Nanobody recognition of a WYL domain-containing protein

The target is a WYL domain-containing protein from Planctomycetota. The surface covered by the binder, a nanobody, takes in part of the extended N-terminal segment, a helix with the loop that follows it, and a strand near the C-terminus. All structures here are models, and every effect on binding is an estimate that no experiment has checked.

Target sequence: MTTLTLDPVNSTTPAMVTSPRRRKAPTPQQMLRIAMLDSDQWAVELDYADSKGKRTRRTVSPIRFSTPDRFLGLCLCREQPRQFYLDRCSNIRIVRSDDIIMPVAMVQLDD

Starting nanobody: EVQLVESGGGLVQTGGSLRLSCTASGSIFRFILMGWYRQVPGTQYELVAGILSSGITEYEDSVKGRFTISRDNAKNTLYLQMNSLKPEDTGMYYCAGLDPETQENSWGQGTQVTVSS

The two are predicted to dock like this:
């Protein structure tokens, strides 16, 4: 049985502020895990910097974590699985899978 | 903006039951996930139970088998059925939903659950 830990953003911090009204974004790890577990419903969009520093916006269906810092994901823009480094990901958004229309463009983000 | 309002808390004896409700001002289908969190006095808040939009659920180990998360899409309401309550279940219970437009949790104001010995 797969165990999903729906950890609140600051649950691991001792003496954390007790007011729940503060809005907190989930961590990148939490977002990816949600999309891994509920992949029929959700995928992610993210900015990714390749090894040359070139940045693109991609739509990815995450498959599993390979290490705490790296995950295997299906890049829907290229329709290929590949490894993604978390420290090269930014601006992660969870998107509804039903709203994705193939083919997905991989948008360049700056020169 | 979607607002969440909890109800159903109260004082109950050990072994008793309560059902918490969380009503949304908008569609709960929009949330990526919803959950119940609690703050036990002197500690950080913790996830008690969660439900993904597909219906996959997860429970904290200490409540598994006693608590059941569910939702009624027609009534736009999330539930937490709490059975076999123990004094250590005492705390403030919050409903939360991960909003896909903001990518942040929306939280209710909480409902107090107190379990007497």
């Amino acid at each position: 049985m797969t165990t999903l830990t729906l950890d609140p953003v600051n649950s691991t911090t001792p003496a954390m502020v007790t007011s729940p009204r503060r809005r907190k974004a989930p961590t990148p790890q939490q977002m990816l895990r949600i999309a891994m577990l509920d992949s029929d419903q959700w995928a992610v969009e993210l900015d990714y910097a390749d090894s040359k520093g070139k940045r693109t916006r991609r739509t990815v269906s995450p498959i599993r974590f390979s290490t705490p810092d790296r995950f295997l994901g299906l890049c829907l823009c290229r329709e290929q699985p590949r490894q993604f480094y978390l420290d090269r990901c930014s601006n992660i958004r969870i998107v509804r899978s039903d709203d994705i229309i193939m083919p997905v463009a991989m948008v360049q983000l700056d020169d | 903006e979607v607002q969440l309002v909890e109800s159903g808390g109260g004082l109950v004896q050990t072994g008793g039951s309560l059902r918490l409700s969380c009503t949304a001002s908008g569609s709960i289908f929009r949330f990526i996930l919803m959950g119940w969190y609690r703050q036990v006095p002197g500690t950080q808040y913790e996830l008690v139970a969660g439900i993904l939009s597909s219906g996959i659920t997860e429970y904290e180990d200490s409540v598994k088998g006693r608590f059941t998360i569910s939702r009624d899409n027609a009534k736009n309401t999330l539930y937490l059925q709490m059975n076999s309550l123990k004094p250590e279940d005492t705390g403030m219970y919050y409903c939360a939903g991960l909003d896909p437009e903001t990518q942040e949790n929306s939280w209710g104001q909480g409902t107090q659950v107190t379990v007497s010995s």

Residues are numbered sequentially along each chain, with no antibody numbering scheme. Mutations are always in the nanobody, and each mutant is made from and compared with the parent sequence, the best design up to that point.

1. I32->R changes a CDR1 residue that rests against target W42 and I94. Predicted binding is greatly reduced, and the model cannot place the mutant reliably. A long, charged side chain is probably a poor partner for this nonpolar patch.

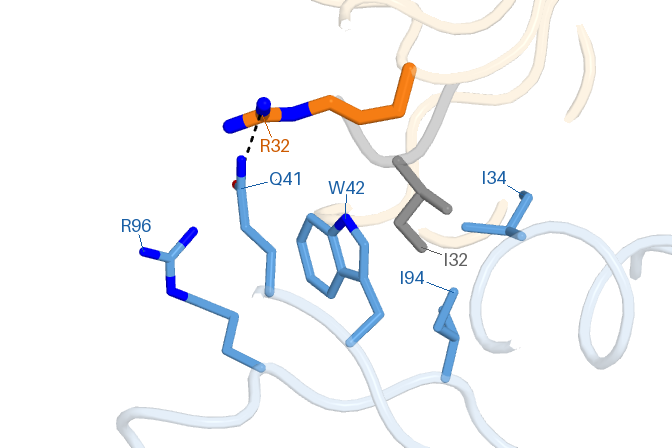
I32->R beside target I34, W42 and I94, with the old side chain in gray, the new one in orange and target residues in blue. Throughout, dashed lines are the polar contacts of just the one model drawn; the text follows the consensus of the predictions, so the two can differ.

2. Q103->I and E104->N alter neighbors in CDR3. Q103 lies against target R93 and I94 and hydrogen-bonds to the I94 backbone, while E104 touches target R23 and K24. The pair is expected to hurt badly, and no dependable binding mode emerges. Isoleucine cannot form a side-chain hydrogen bond, which may matter, but the two effects cannot be separated.

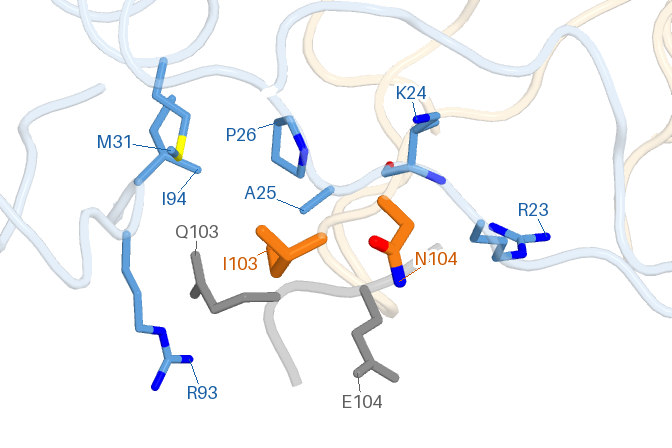
Q103->I and E104->N with target R23, K24, R93 and I94.

3. I32->F is combined with N105->Q in CDR3. I32 contacts target W42 and I94, and N105 pairs backbone to backbone with target K24. This mutant is expected to be a much weaker binder, and its placement is uncertain. Phenylalanine is nonpolar but may be too bulky for the site, although the longer glutamine could also be responsible.

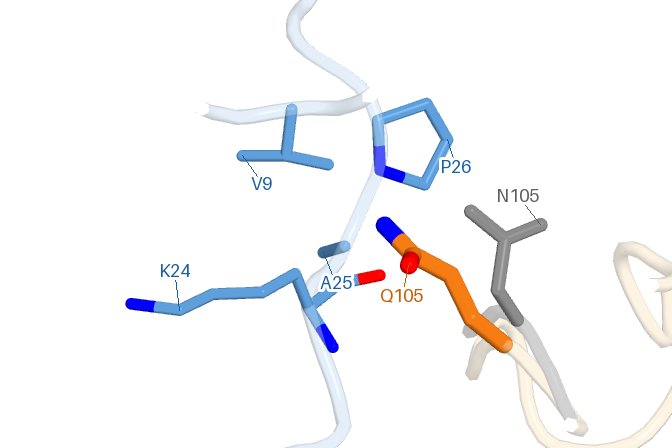
N105->Q, overlaid on the parent's pose, near target K24, A25 and P26.

4. L33->Q replaces a CDR1 leucine touching target L6 and I34, and N105->S shortens the residue paired with the backbone of target K24. Predicted binding is improved, and this mutant becomes the parent sequence. Q33 keeps the contact with I34 and adds a hydrogen bond to target Q30, while S105 preserves the backbone pairing. The nanobody shifts, giving up some contacts with target L4, L6 and D38, but its I32 reaches target I34, its I56 meets target D38 and its E58 forms a salt bridge with target R33. A closer fit to the helix may explain the gain, which cannot be assigned to either mutation alone.

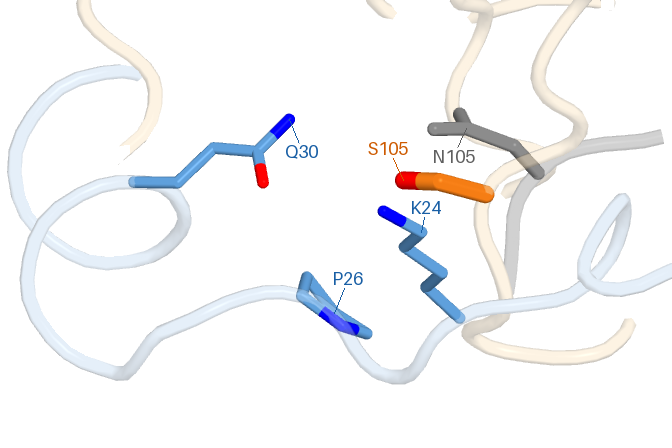
N105->S with target K24, P26 and Q30.

5. I32->S shrinks the side chain now nestled among target I34, W42 and I94, and S54->P removes a CDR2 serine that hydrogen-bonds to target D38. Together they are expected to hurt severely, and the model finds no convincing arrangement. Either could be costly: serine offers little nonpolar surface, and proline donates no hydrogen bond and constrains the loop.

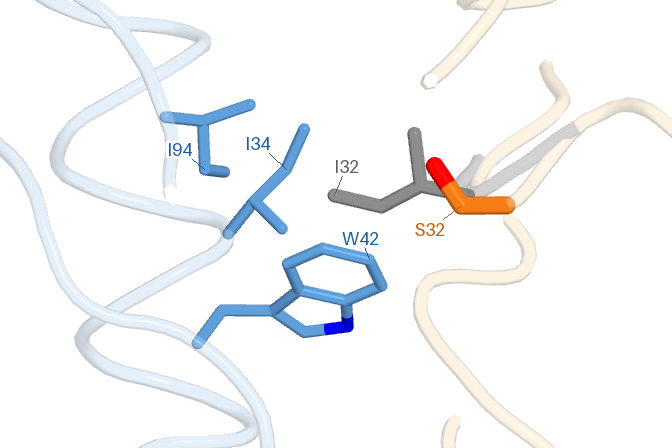
I32->S, overlaid on the parent's pose, among target I34, W42 and I94.

6. S53->L and I56->F enlarge two CDR2 residues. S53 only grazes target W42, while I56 lies on target L37 and D38. Predicted binding is reduced. F56 keeps the same partners, L53 finds no lasting one, and the nanobody moves so that its E58 leaves target L37. The added bulk seems to displace the loop without filling useful space.

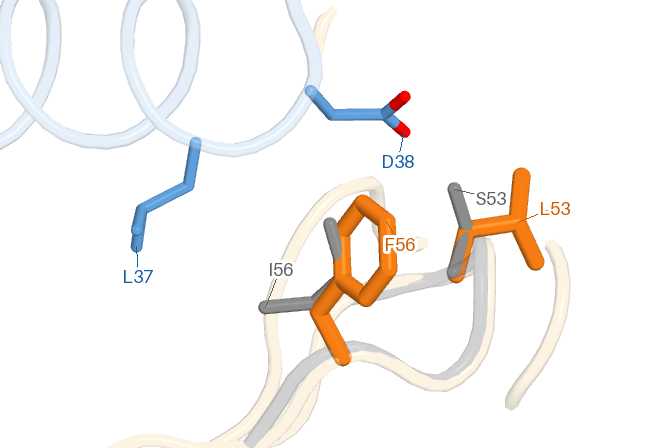
I56->F and S53->L near target L37 and D38, with the parent overlaid on the new pose.

7. S54->R and I56->L change the serine bonded to target D38 and the isoleucine touching target L37 and D38. The result is expected to be a weaker binder. R54 forms salt bridges with target D38 and D40 and touches target Q41, but L56 loses L37. Exposed salt bridges often yield little, since the charges are already well hydrated, and these may not repay the lost packing and serine hydrogen bond.

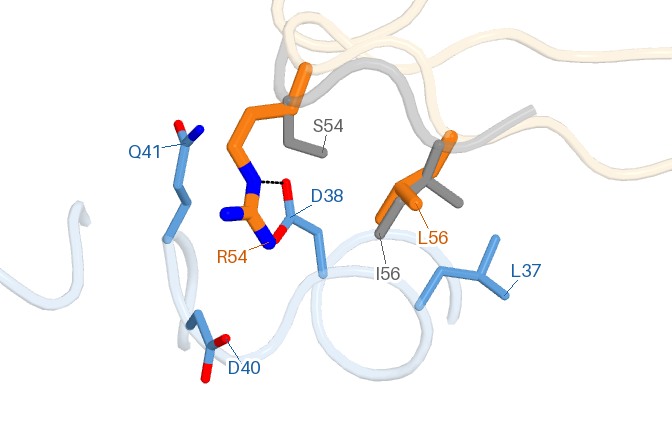
S54->R and I56->L with target L37, D38, D40 and Q41.

8. L52->Y alters a CDR2 leucine seated on target I34 and L37, and P100->S alters a CDR3 proline against target W42. The combination is expected to hurt. S100 still touches W42, but Y52 retains only L37. The nanobody shifts and makes new contacts elsewhere, while its I32 loses target I34 and its Q33 loses the bond to target Q30. Tyrosine may be too large to sit against the helix, though a loop loosened by the loss of proline could contribute.

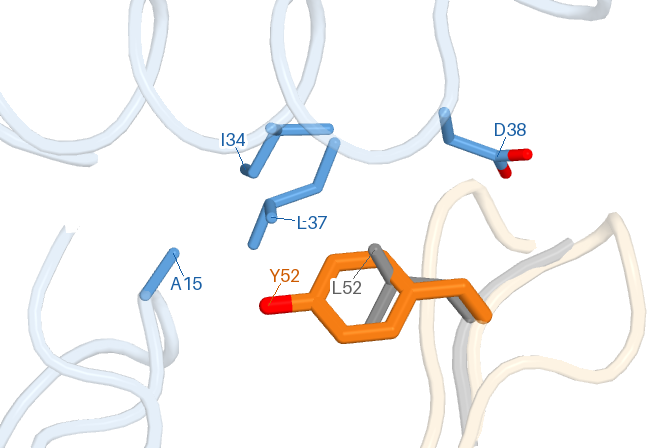
L52->Y near target I34, L37 and D38, with the parent overlaid on the new pose.

9. S54->Y, on its own, replaces the serine that hydrogen-bonds to target D38. Predicted binding falls sharply, with no well-defined complex. Tyrosine also has a hydroxyl, but holds it much farther from the backbone, so the position probably depends on small size as well as hydrogen bonding.

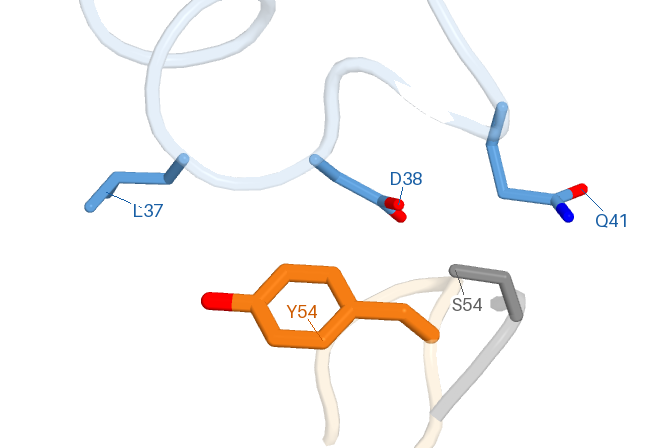
S54->Y beside target L37, D38 and Q41.

10. S54->Y is now paired with E104->D. S54 bonds to target D38, and E104 only brushes target R23, K24 and P26. This mutant is expected to be a far weaker binder, and it cannot be positioned with confidence. Since the tyrosine alone does comparable damage, little can be learned about aspartate at 104.

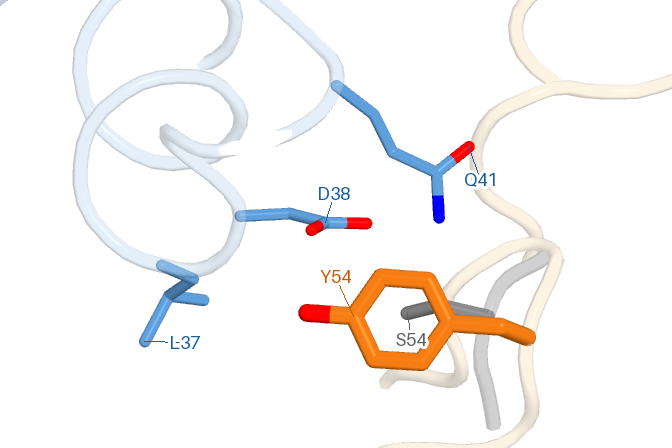
S54->Y, overlaid on the parent's pose, near target L37, D38 and Q41.

11. L52->I reshapes the side chain on target I34 and L37, and S106->D adds a charge to a CDR3 position in faint contact with target R22 and R23. Predicted binding is essentially unchanged, and the parent sequence is kept. I52 holds both partners and adds target D38. D106 forms a salt bridge with R23, but nanobody E1 loses its own bridge to that arginine, so one ion pair may simply substitute for another. Nanobody P100 also slips off target W42.

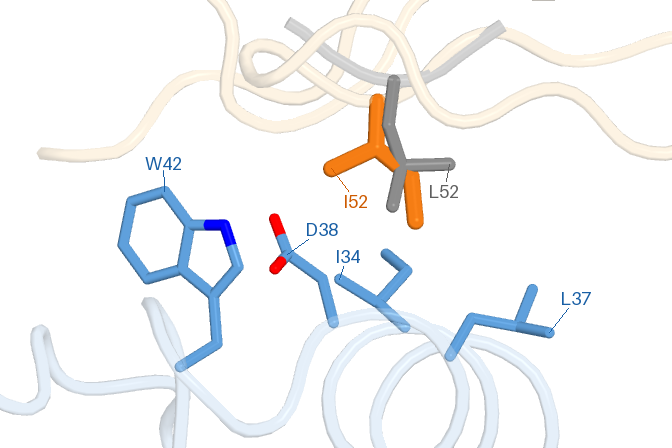
L52->I with target I34, L37, D38 and W42.

12. S105->D and S106->F replace adjacent serines, the first paired with the backbone of target K24 and the second just reaching target R22 and R23. They are expected to hurt greatly, leaving the binding mode unresolved. Backbone pairing requires a close approach, which a charge at 105 or a large ring at 106 might obstruct, even beside so basic a segment.

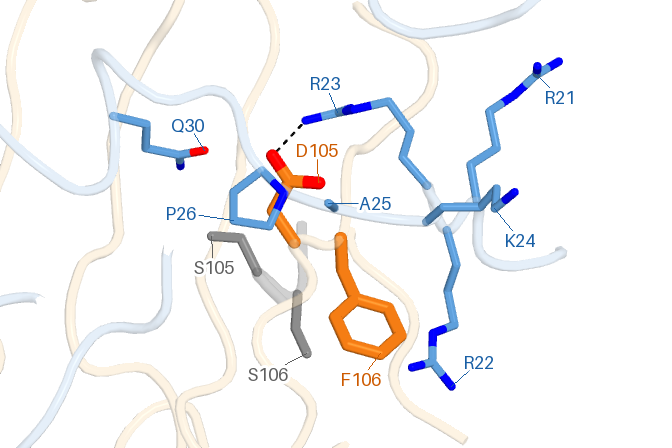
S105->D and S106->F along target R21 to P26 and near Q30.

13. E104->L replaces the glutamate that makes only glancing contact with target R23, K24 and P26. The mutation is expected to help, and it is carried into the parent sequence. L104 settles against target K24 and A25. Elsewhere, nanobody S53 gains a hydrogen bond to target Q41, while nanobody P100 leaves target W42. Lysine has a long hydrocarbon stem, and covering it and the adjacent alanine appears more useful here than offering an opposite charge.

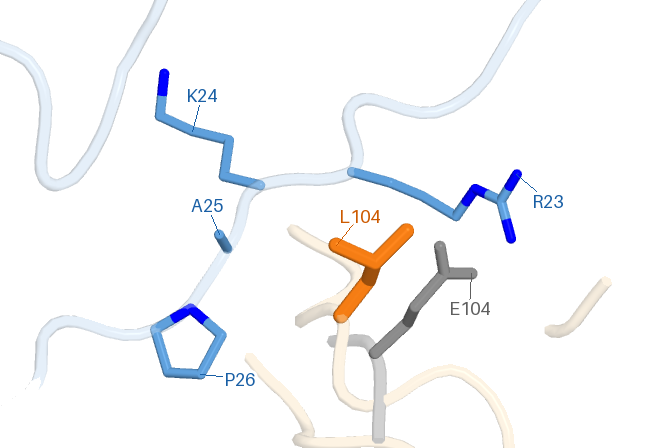
E104->L with target R23, K24, A25 and P26.

14. S53->Y enlarges the serine now hydrogen-bonded to target Q41. Predicted binding is reduced. Y53 lies against target Q41 and W42 and bonds through its backbone to target D38, but the nanobody shifts toward target L4 and L6, and its Q33 loses both target Q30 and I34. As with leucine at this position, extra bulk seems to disturb the wider fit.

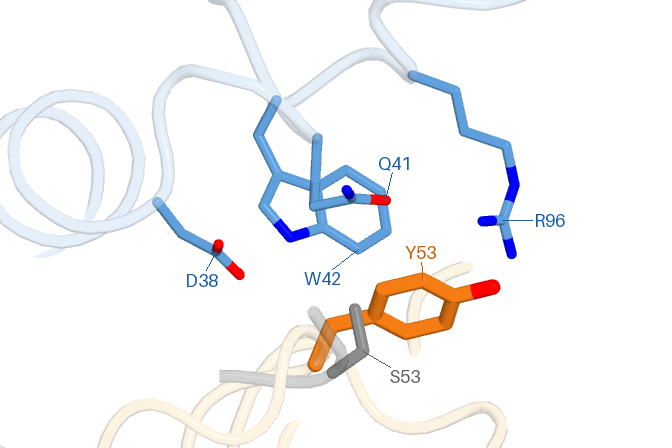
S53->Y beside target D38, Q41, W42 and R96.

15. Q33->D changes the glutamine that bonds to target Q30 and touches target I34. The mutant is expected to be a much weaker binder. D33 keeps both interactions, although the pose moves, nanobody S53 loses its bond to target Q41 and nanobody Q3 leaves target R21. The contacts hardly explain so large an effect; the cost of partly burying a charge beside I34 is one possibility.

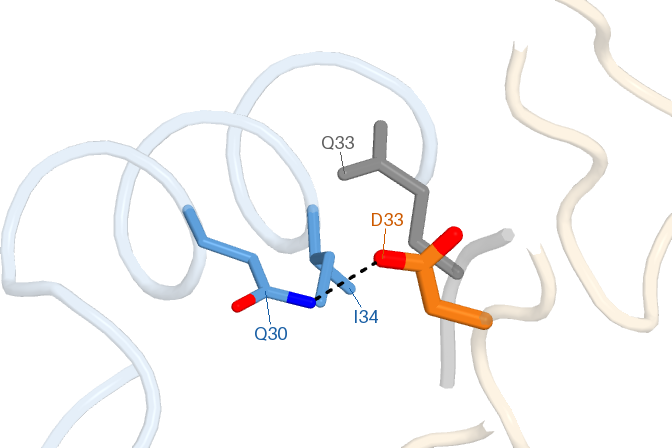
Q33->D with target Q30 and I34.

16. E58->D shortens the CDR2 residue that forms a salt bridge with target R33 and touches target L37, and P100->E replaces a proline now only skimming target R93. Predicted binding is improved, and both mutations are retained. D58 keeps the salt bridge and the L37 contact. E100 lies along target W42 and forms a salt bridge with target R96, while nanobody E101 gains a backbone hydrogen bond to target R93. The new contacts suggest that E100 matters more, but neither mutation is examined alone.

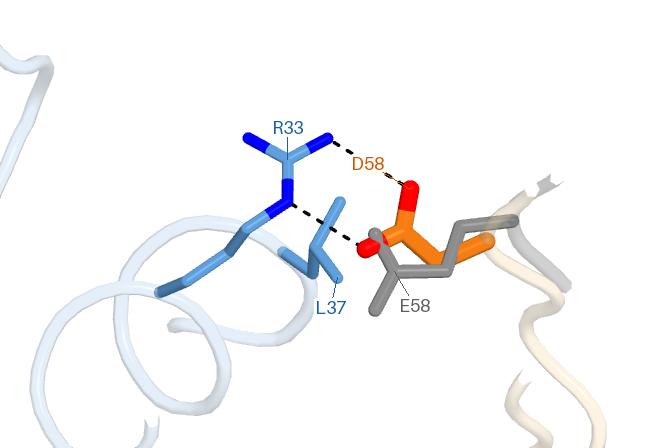
E58->D with target R33 and L37.

This last mutant is the best design overall. It carries L33->Q, E58->D, P100->E, E104->L and N105->S, has a confidently modeled interface, and is expected to be a much stronger binder than the starting nanobody.

Final nanobody: EVQLVESGGGLVQTGGSLRLSCTASGSIFRFIQMGWYRQVPGTQYELVAGILSSGITDYEDSVKGRFTISRDNAKNTLYLQMNSLKPEDTGMYYCAGLDEETQLSSWGQGTQVTVSS

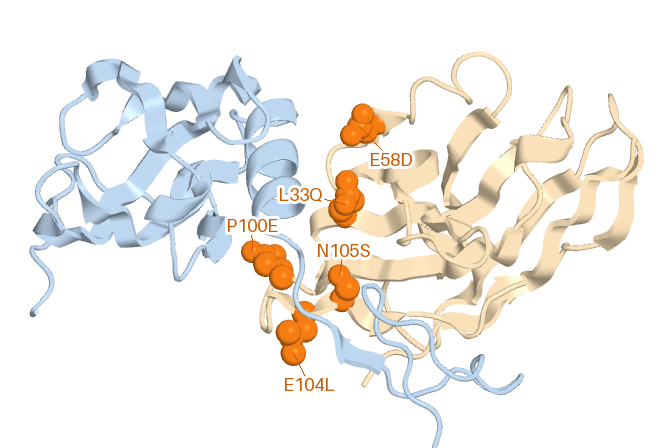
The final complex, with the target in pale blue, the nanobody in pale orange and the side chains that differ from the start as orange spheres.

For this target, the predictions favor medium-sized aliphatic side chains over the helix and its neighboring nonpolar patch: nanobody I32 against target I34, W42 and I94, leucine or perhaps isoleucine at 52 against target I34, and I56 against target L37. They favor neutral polar residues close by, with nanobody Q33 bonded to target Q30, and small serines at 53 and 54 bonded to target Q41 and D38. Acidic residues at nanobody 58 and 100 complement target R33 and R96.

In the rest of CDR3, the preferred design keeps Q103 bonded to the backbone of target I94, places leucine at 104 against target A25 and its basic neighbors, and pairs the backbones of S105 and framework W107 with target K24 and R22. The predictions argue against arginine at 32, aspartate at 33 and tyrosine at 53 or 54. With less certainty, because the mutations come in pairs, they also disfavor other replacements of I32, aromatic rings at 52, 56 or 106, and aspartate at 105.